Substitutions in a nanobody designed against a DUF861 domain protein

Target, a DUF861 domain-containing protein from Alphaproteobacteria: MNKLTLIKGSDRIASSELGEEFKANEPQGEPVAMIRSKDWREGPDAGVWECTPGKWKRAVKNAEFAHFVMGRCQFHHEDGTVLEIAAGDAVYFPAHTRGTWNVIETVRKTYFLLPLE

Starting nanobody (VHH): AVQLQASGGGFVQPGGSLRLSCAASGFTSSIKLMGWFRQAPGKEREFVSYILVSWGPTYYEDSVKGRFTISRDNSKNTVYLQMNSLRAEDTATYYCAARRAKRRLRRASDVDYWGQGTQVTVSS

The target site combines strand residues, including I35, S37, D39, W49, W56, Y111 and L113, with loops that carry F22, V60 and the acidic E20, E42 and D45. At the start, the binder's CDR2 lies against target F22 and the strands, while binder K32 and K102 both form salt bridges with target D39. Numbering is sequential along each chain and follows no antibody scheme. All structures and binding changes come from a model's predictions for each variant, not from measurement. Each step is compared with the current lead, initially the starting nanobody.

(1) P57Y, in CDR2, improves the modelled interface. Proline rests against target F22, whereas tyrosine reaches target N25, I35 and W56 and hydrogen-bonds to W49. Binder Y50 also gains contact with target F22, and binder R104 a backbone hydrogen bond to target E20. A large ring with a polar tip seems to suit this partly aromatic patch. The substitution is carried forward.

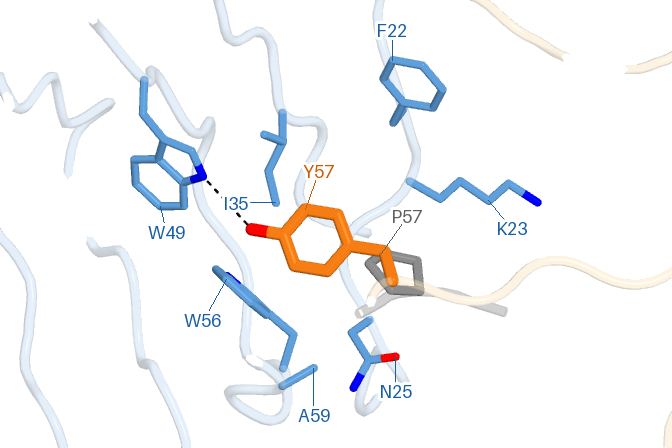
P57Y near target N25, I35, W49 and W56, with the old side chain gray, the new one orange and target residues blue. The close-ups each come from a single predicted structure, whose polar contacts are dashed; the text follows the consensus of the predictions, so the two can differ.

(2) W55F, also in CDR2, brings a large predicted gain. Phenylalanine gives up tryptophan's hydrogen bond to target S37 but still packs against target S37, W49, V60 and Y111, adding contact with L113 and a backbone-to-backbone hydrogen bond with V60. Binder T58 gains a backbone hydrogen bond to target N25. The smaller ring may let the two backbones approach more closely. The current lead now carries P57Y and W55F.

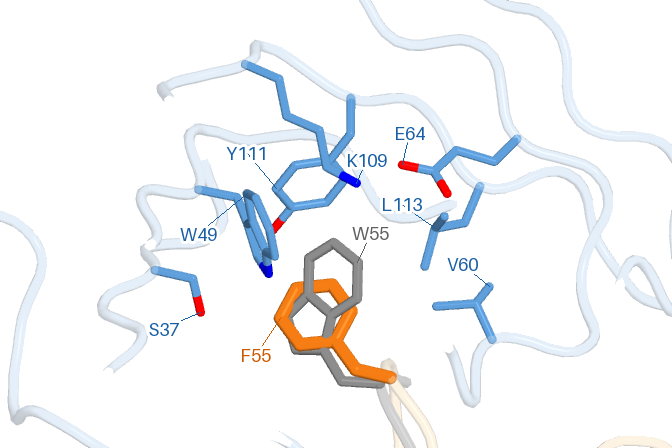
W55F among target S37, W49, V60, Y111 and L113.

(3) With S54Y in CDR2, predicted affinity falls. Serine only grazes target D45, N62 and L113, while tyrosine lies against target G43, P44 and D45. Binder K32 and K102 gain salt bridges to target D45, but binder F55 and R104 lose their packing against target V60 and F22, respectively. The added bulk may disturb more valuable contacts than it creates, and S54 stays.

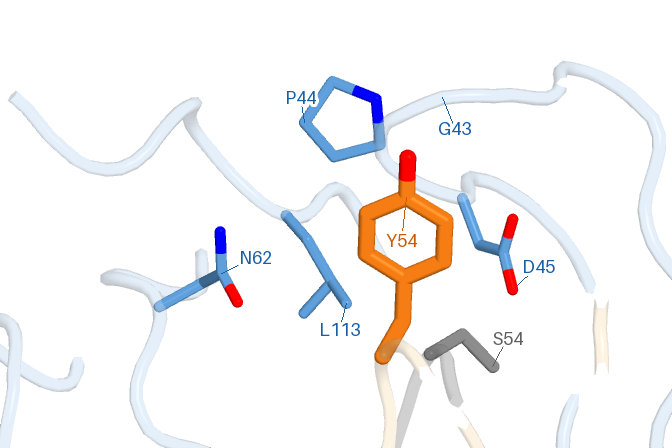
S54Y beside target G43, P44 and D45.

(4) R103Q, in CDR3, leaves computed binding about level. Arginine packs against target E20 and forms a salt bridge with it, whereas glutamine makes only marginal contact with target E20 and F22. That salt bridge therefore appears dispensable. The current lead keeps R103.

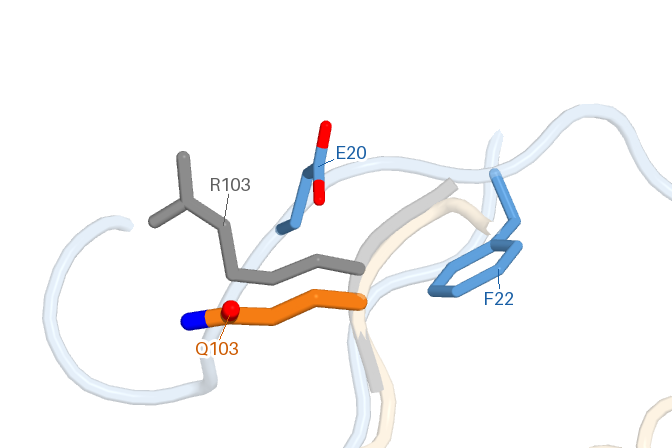
R103Q with target E20 and F22.

(5) R104N, at the next CDR3 position, gives a predicted loss. Arginine lies along target E20 and F22 and pairs with the charge of E20; the shorter, neutral asparagine scarcely reaches target E20 and E21. Binder Y57 also replaces binder Y50 against target F22. Lost reach, lost charge or both could be responsible, and the substitution is dropped.

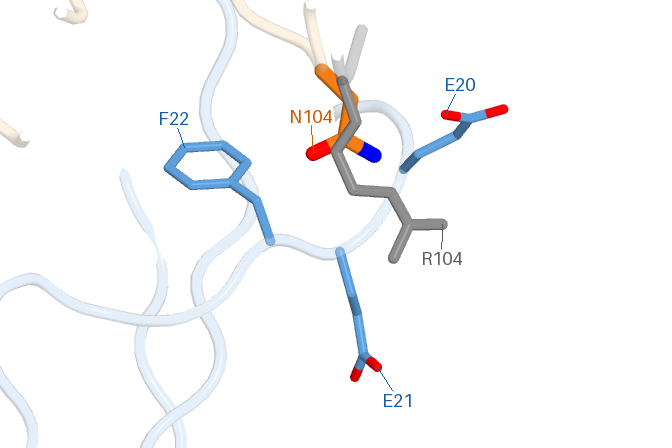
R104N near target E20, E21 and F22.

(6) K32V, in CDR1, makes the nanobody far less likely to bind, by the model. Lysine forms salt bridges with target D39 and E42, which a short hydrocarbon side chain cannot do. This is a plausible cause, although the variant cannot be placed reliably on the target, so its contacts are unknown. K32 is retained.

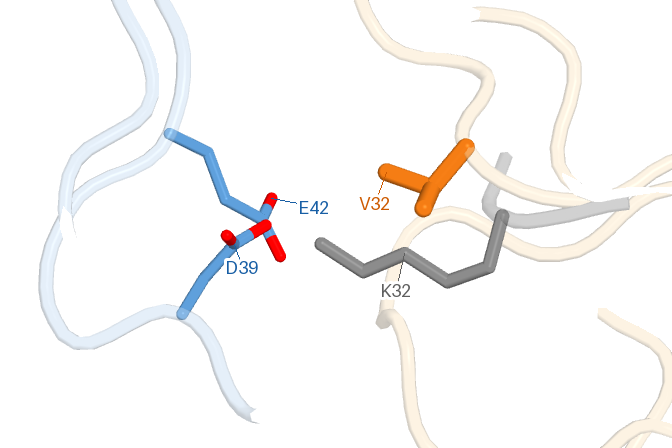
K32V with target D39 and E42.

(7) Computed binding goes down with R103D. Aspartate loses arginine's salt bridge and hardly meets target E20. Despite some new contacts elsewhere, binder K32 loses its bridge to target E42, binder F55 its backbone bond with target V60, and binder Y57 its packing against target N25. Since neutral glutamine is tolerated here, repulsion from target E20 is a likelier cause than the missing bridge to it. The current lead stands.

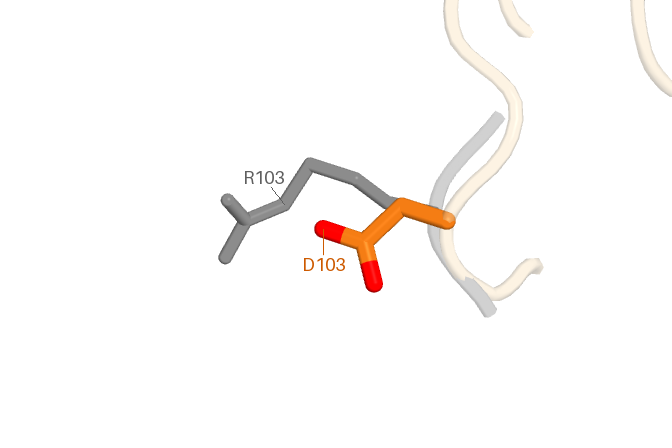
R103D, with the old binder laid onto the new pose and no target residue close enough to draw.

(8) On substituting Y57A, the modelled interface deteriorates sharply. Alanine touches target F22 but offers nothing in place of tyrosine's contacts with target N25, I35, W49 and W56. The bridge from binder K32 to target E42 and the backbone bond from binder F55 to target V60 also disappear, suggesting that the tyrosine helps seat the wider interface. Y57 stays.

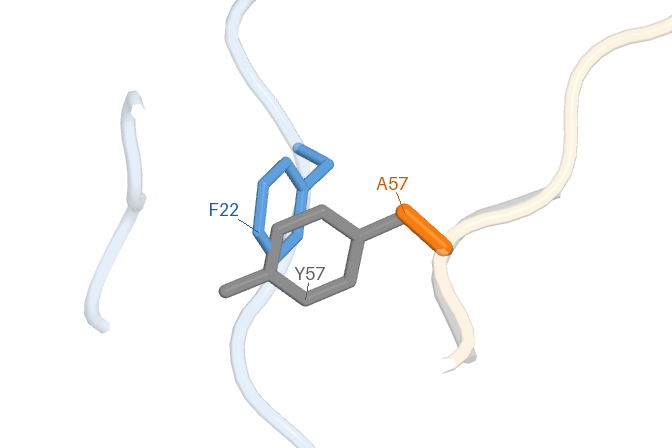
Y57A beside target F22, with the old binder superimposed on the new pose.

(9) Y57Q produces a large predicted loss. No dependable binding geometry emerges, so there are no new contacts to compare. Glutamine can form hydrogen bonds, but it lacks the flat ring that tyrosine sets against target I35 and W56, and polarity alone appears insufficient. The variant is set aside.

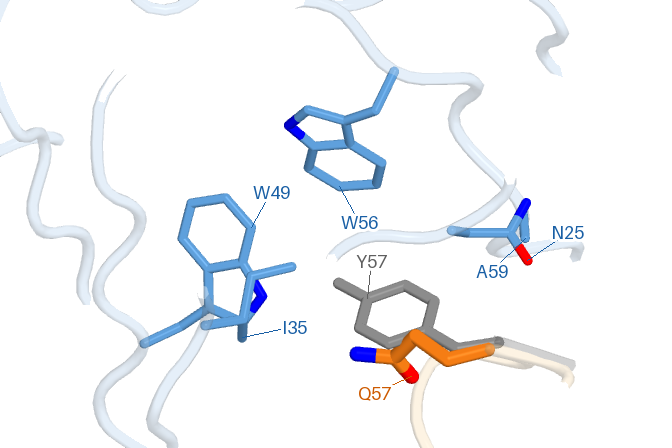
Y57Q laid onto the earlier design's pose, near target N25, I35, W49 and W56.

(10) Predicted affinity falls steeply with K32Y. Where lysine pairs with target D39 and E42, tyrosine finds no lasting contact. The nanobody shifts on the target, and binder F55 loses its backbone bond with target V60. Together with the valine result, this points to a need for positive charge that bulk cannot meet. Lysine remains.

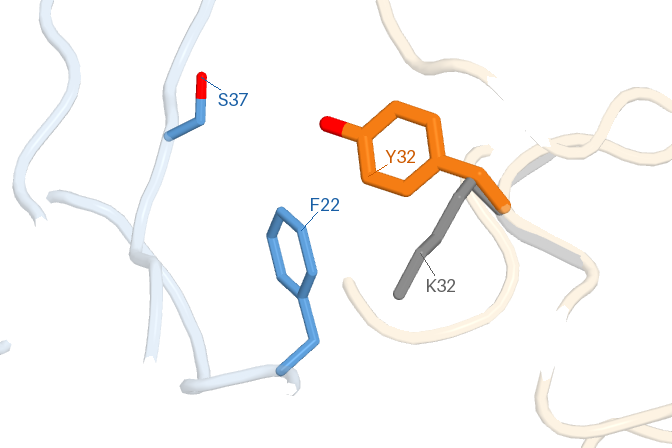
K32Y with target F22 and S37, the old binder overlaid on the new pose.

(11) K102S, in CDR3, sends computed binding far down. Lysine rests on target F22, hydrogen-bonds to target S37 and forms a salt bridge with target D39. The serine variant has no trustworthy placement, presumably because so small and neutral a side chain cannot fill these roles. It is not carried forward.

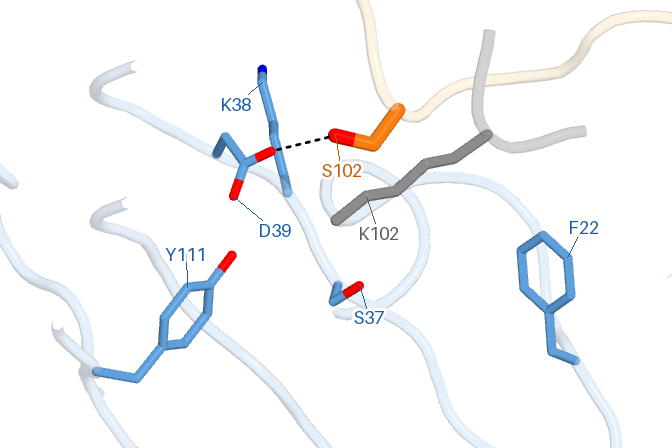
K102S near target F22, S37 and D39.

(12) With K102N, the predicted loss is large. Asparagine hydrogen-bonds to target S37, including its backbone, but lacks lysine's bridge to target D39 and its packing against F22. Binder R104 also stops packing against target E20. Hydrogen bonds apparently cannot replace a positive charge on a long side chain, and K102 stays.

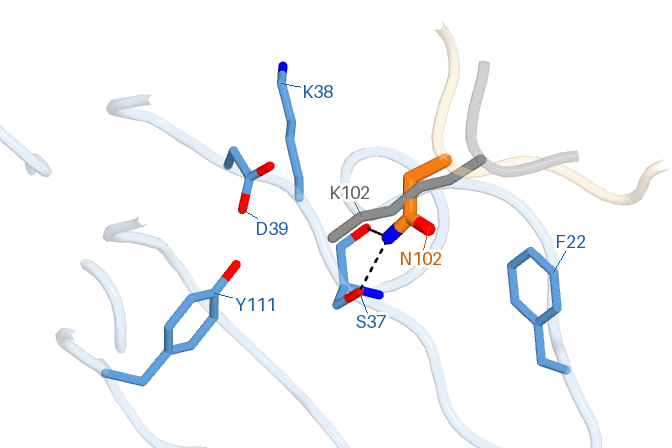
K102N beside target F22, S37 and D39.

(13) Y57H leaves the design much less likely to bind, by the model. Histidine keeps contact with target N25 and W56, adds F22 and A24, and hydrogen-bonds to the N25 backbone. However, it loses target I35 and the bond to W49, while binder Y50, Y59 and R104 each lose some packing. Every alternative modelled at position 57 fares worse than tyrosine, which suggests that its full reach matters. The current lead is unchanged.

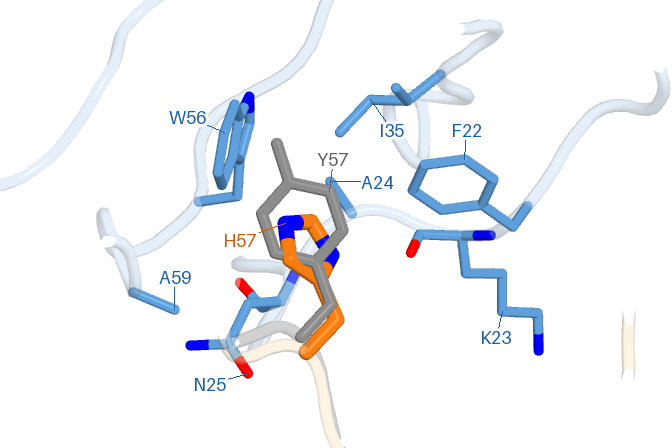
Y57H among target F22, A24, N25, I35 and W56.

(14) The modelled interface deteriorates with K32R. Arginine preserves the bridges to target D39 and E42 and also packs against E42. Elsewhere, binder Y57 takes over from Y50 and Y59 against target F22, and binder K102 loses its hydrogen bond to target S37. Retained charge may explain why the loss is smaller than with valine or tyrosine, while the larger head group may unsettle other contacts. Lysine is kept.

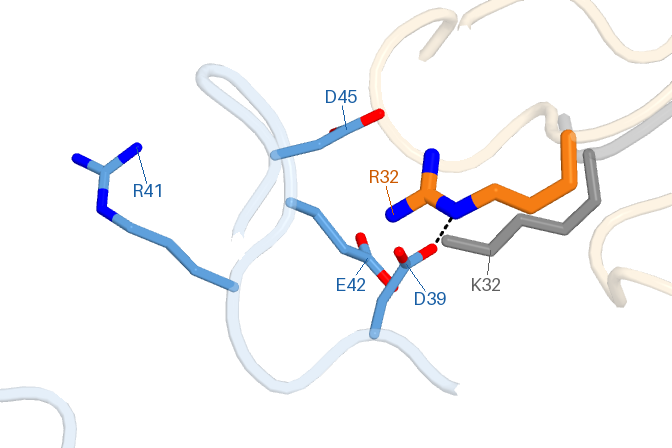
K32R near target D39, R41, E42 and D45.

(15) R104K makes little difference to predicted affinity. Lysine still lies against target E20 and F22, with a backbone hydrogen bond to E20 in place of arginine's salt bridge. A long, positive side chain seems sufficient even without that particular pairing. The current lead retains R104.

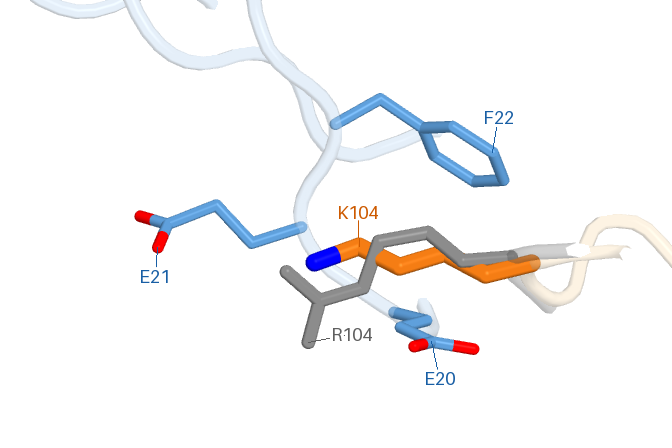
R104K with target E20, E21 and F22.

(16) R104Y lowers computed binding greatly. Tyrosine holds no stable contact where arginine engages target E20 and F22, and binder Y57 replaces binder Y59 against target F22. As arginine and lysine both outperform asparagine and tyrosine, this position seems to favor flexible length and positive charge over size alone. The substitution is dropped.

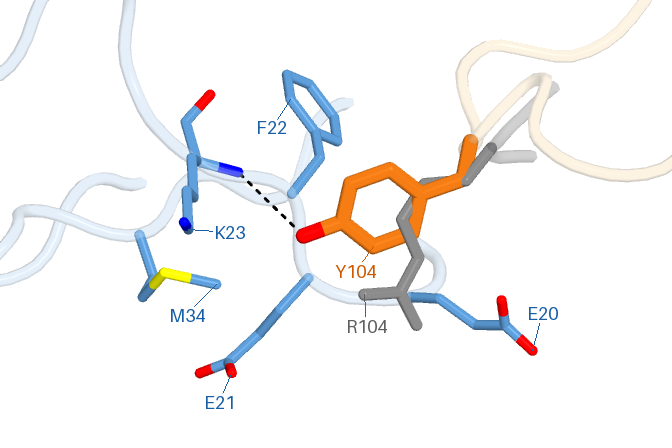
R104Y near target E20, F22, K23 and M34.

(17) Y59A, in CDR2, results in a predicted loss. Tyrosine packs against target F22 and K23 and hydrogen-bonds to the K23 backbone, whereas alanine only brushes F22. The nanobody moves: binder K32 trades its bridge to target E42 for other contacts, binder F55 loses its backbone bond with target V60, and binder Y57 leaves target W56. The tyrosine probably braces CDR2 against the target, and it is retained.

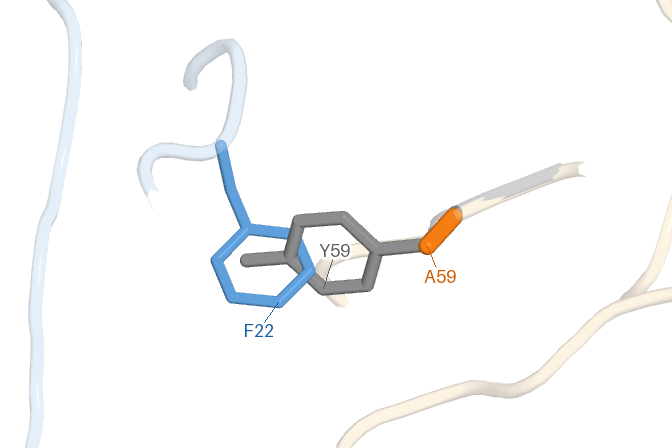
Y59A beside target F22, with the old binder laid onto the new pose.

The best design overall is that of step 2, which carries P57Y and W55F. Its interface is modelled with confidence, and its predicted binding is far better than that of the starting nanobody.

Final sequence: AVQLQASGGGFVQPGGSLRLSCAASGFTSSIKLMGWFRQAPGKEREFVSYILVSFGYTYYEDSVKGRFTISRDNSKNTVYLQMNSLRAEDTATYYCAARRAKRRLRRASDVDYWGQGTQVTVSS

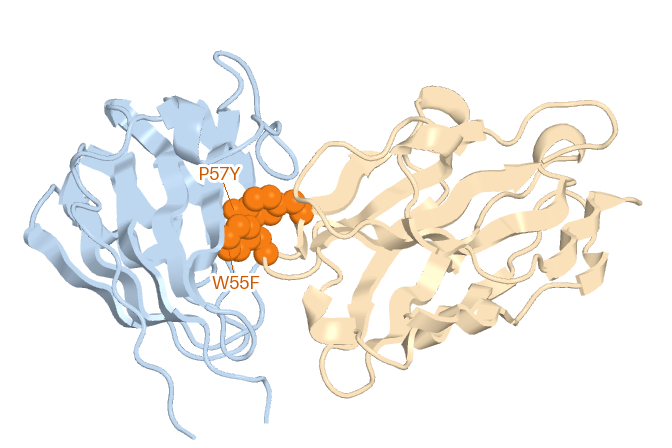
The whole final complex, with the target pale blue, the binder pale orange and the substituted binder side chains F55 and Y57 as orange spheres.

Against this target, the predictions favor an aromatic CDR2 supported by basic residues in CDR1 and CDR3. Binder position 55 prefers phenylalanine to tryptophan against target W49, V60, Y111 and L113. Position 57 calls for tyrosine, which spans target N25, I35 and W56 and bonds to W49, while binder Y59 holds the target loop at F22 and K23. Lysine is favored at binder positions 32 and 102, both facing target D39, and either arginine or lysine serves at 104, beside target E20 and F22. Position 103 tolerates neutral glutamine.

The predictions argue against smaller side chains at binder positions 57 and 59, neutral replacements at 32, 102 and 104, a bulky tyrosine at 54 and a negative charge at 103. Even arginine at 32 carries a predicted cost, so shape appears to matter alongside charge.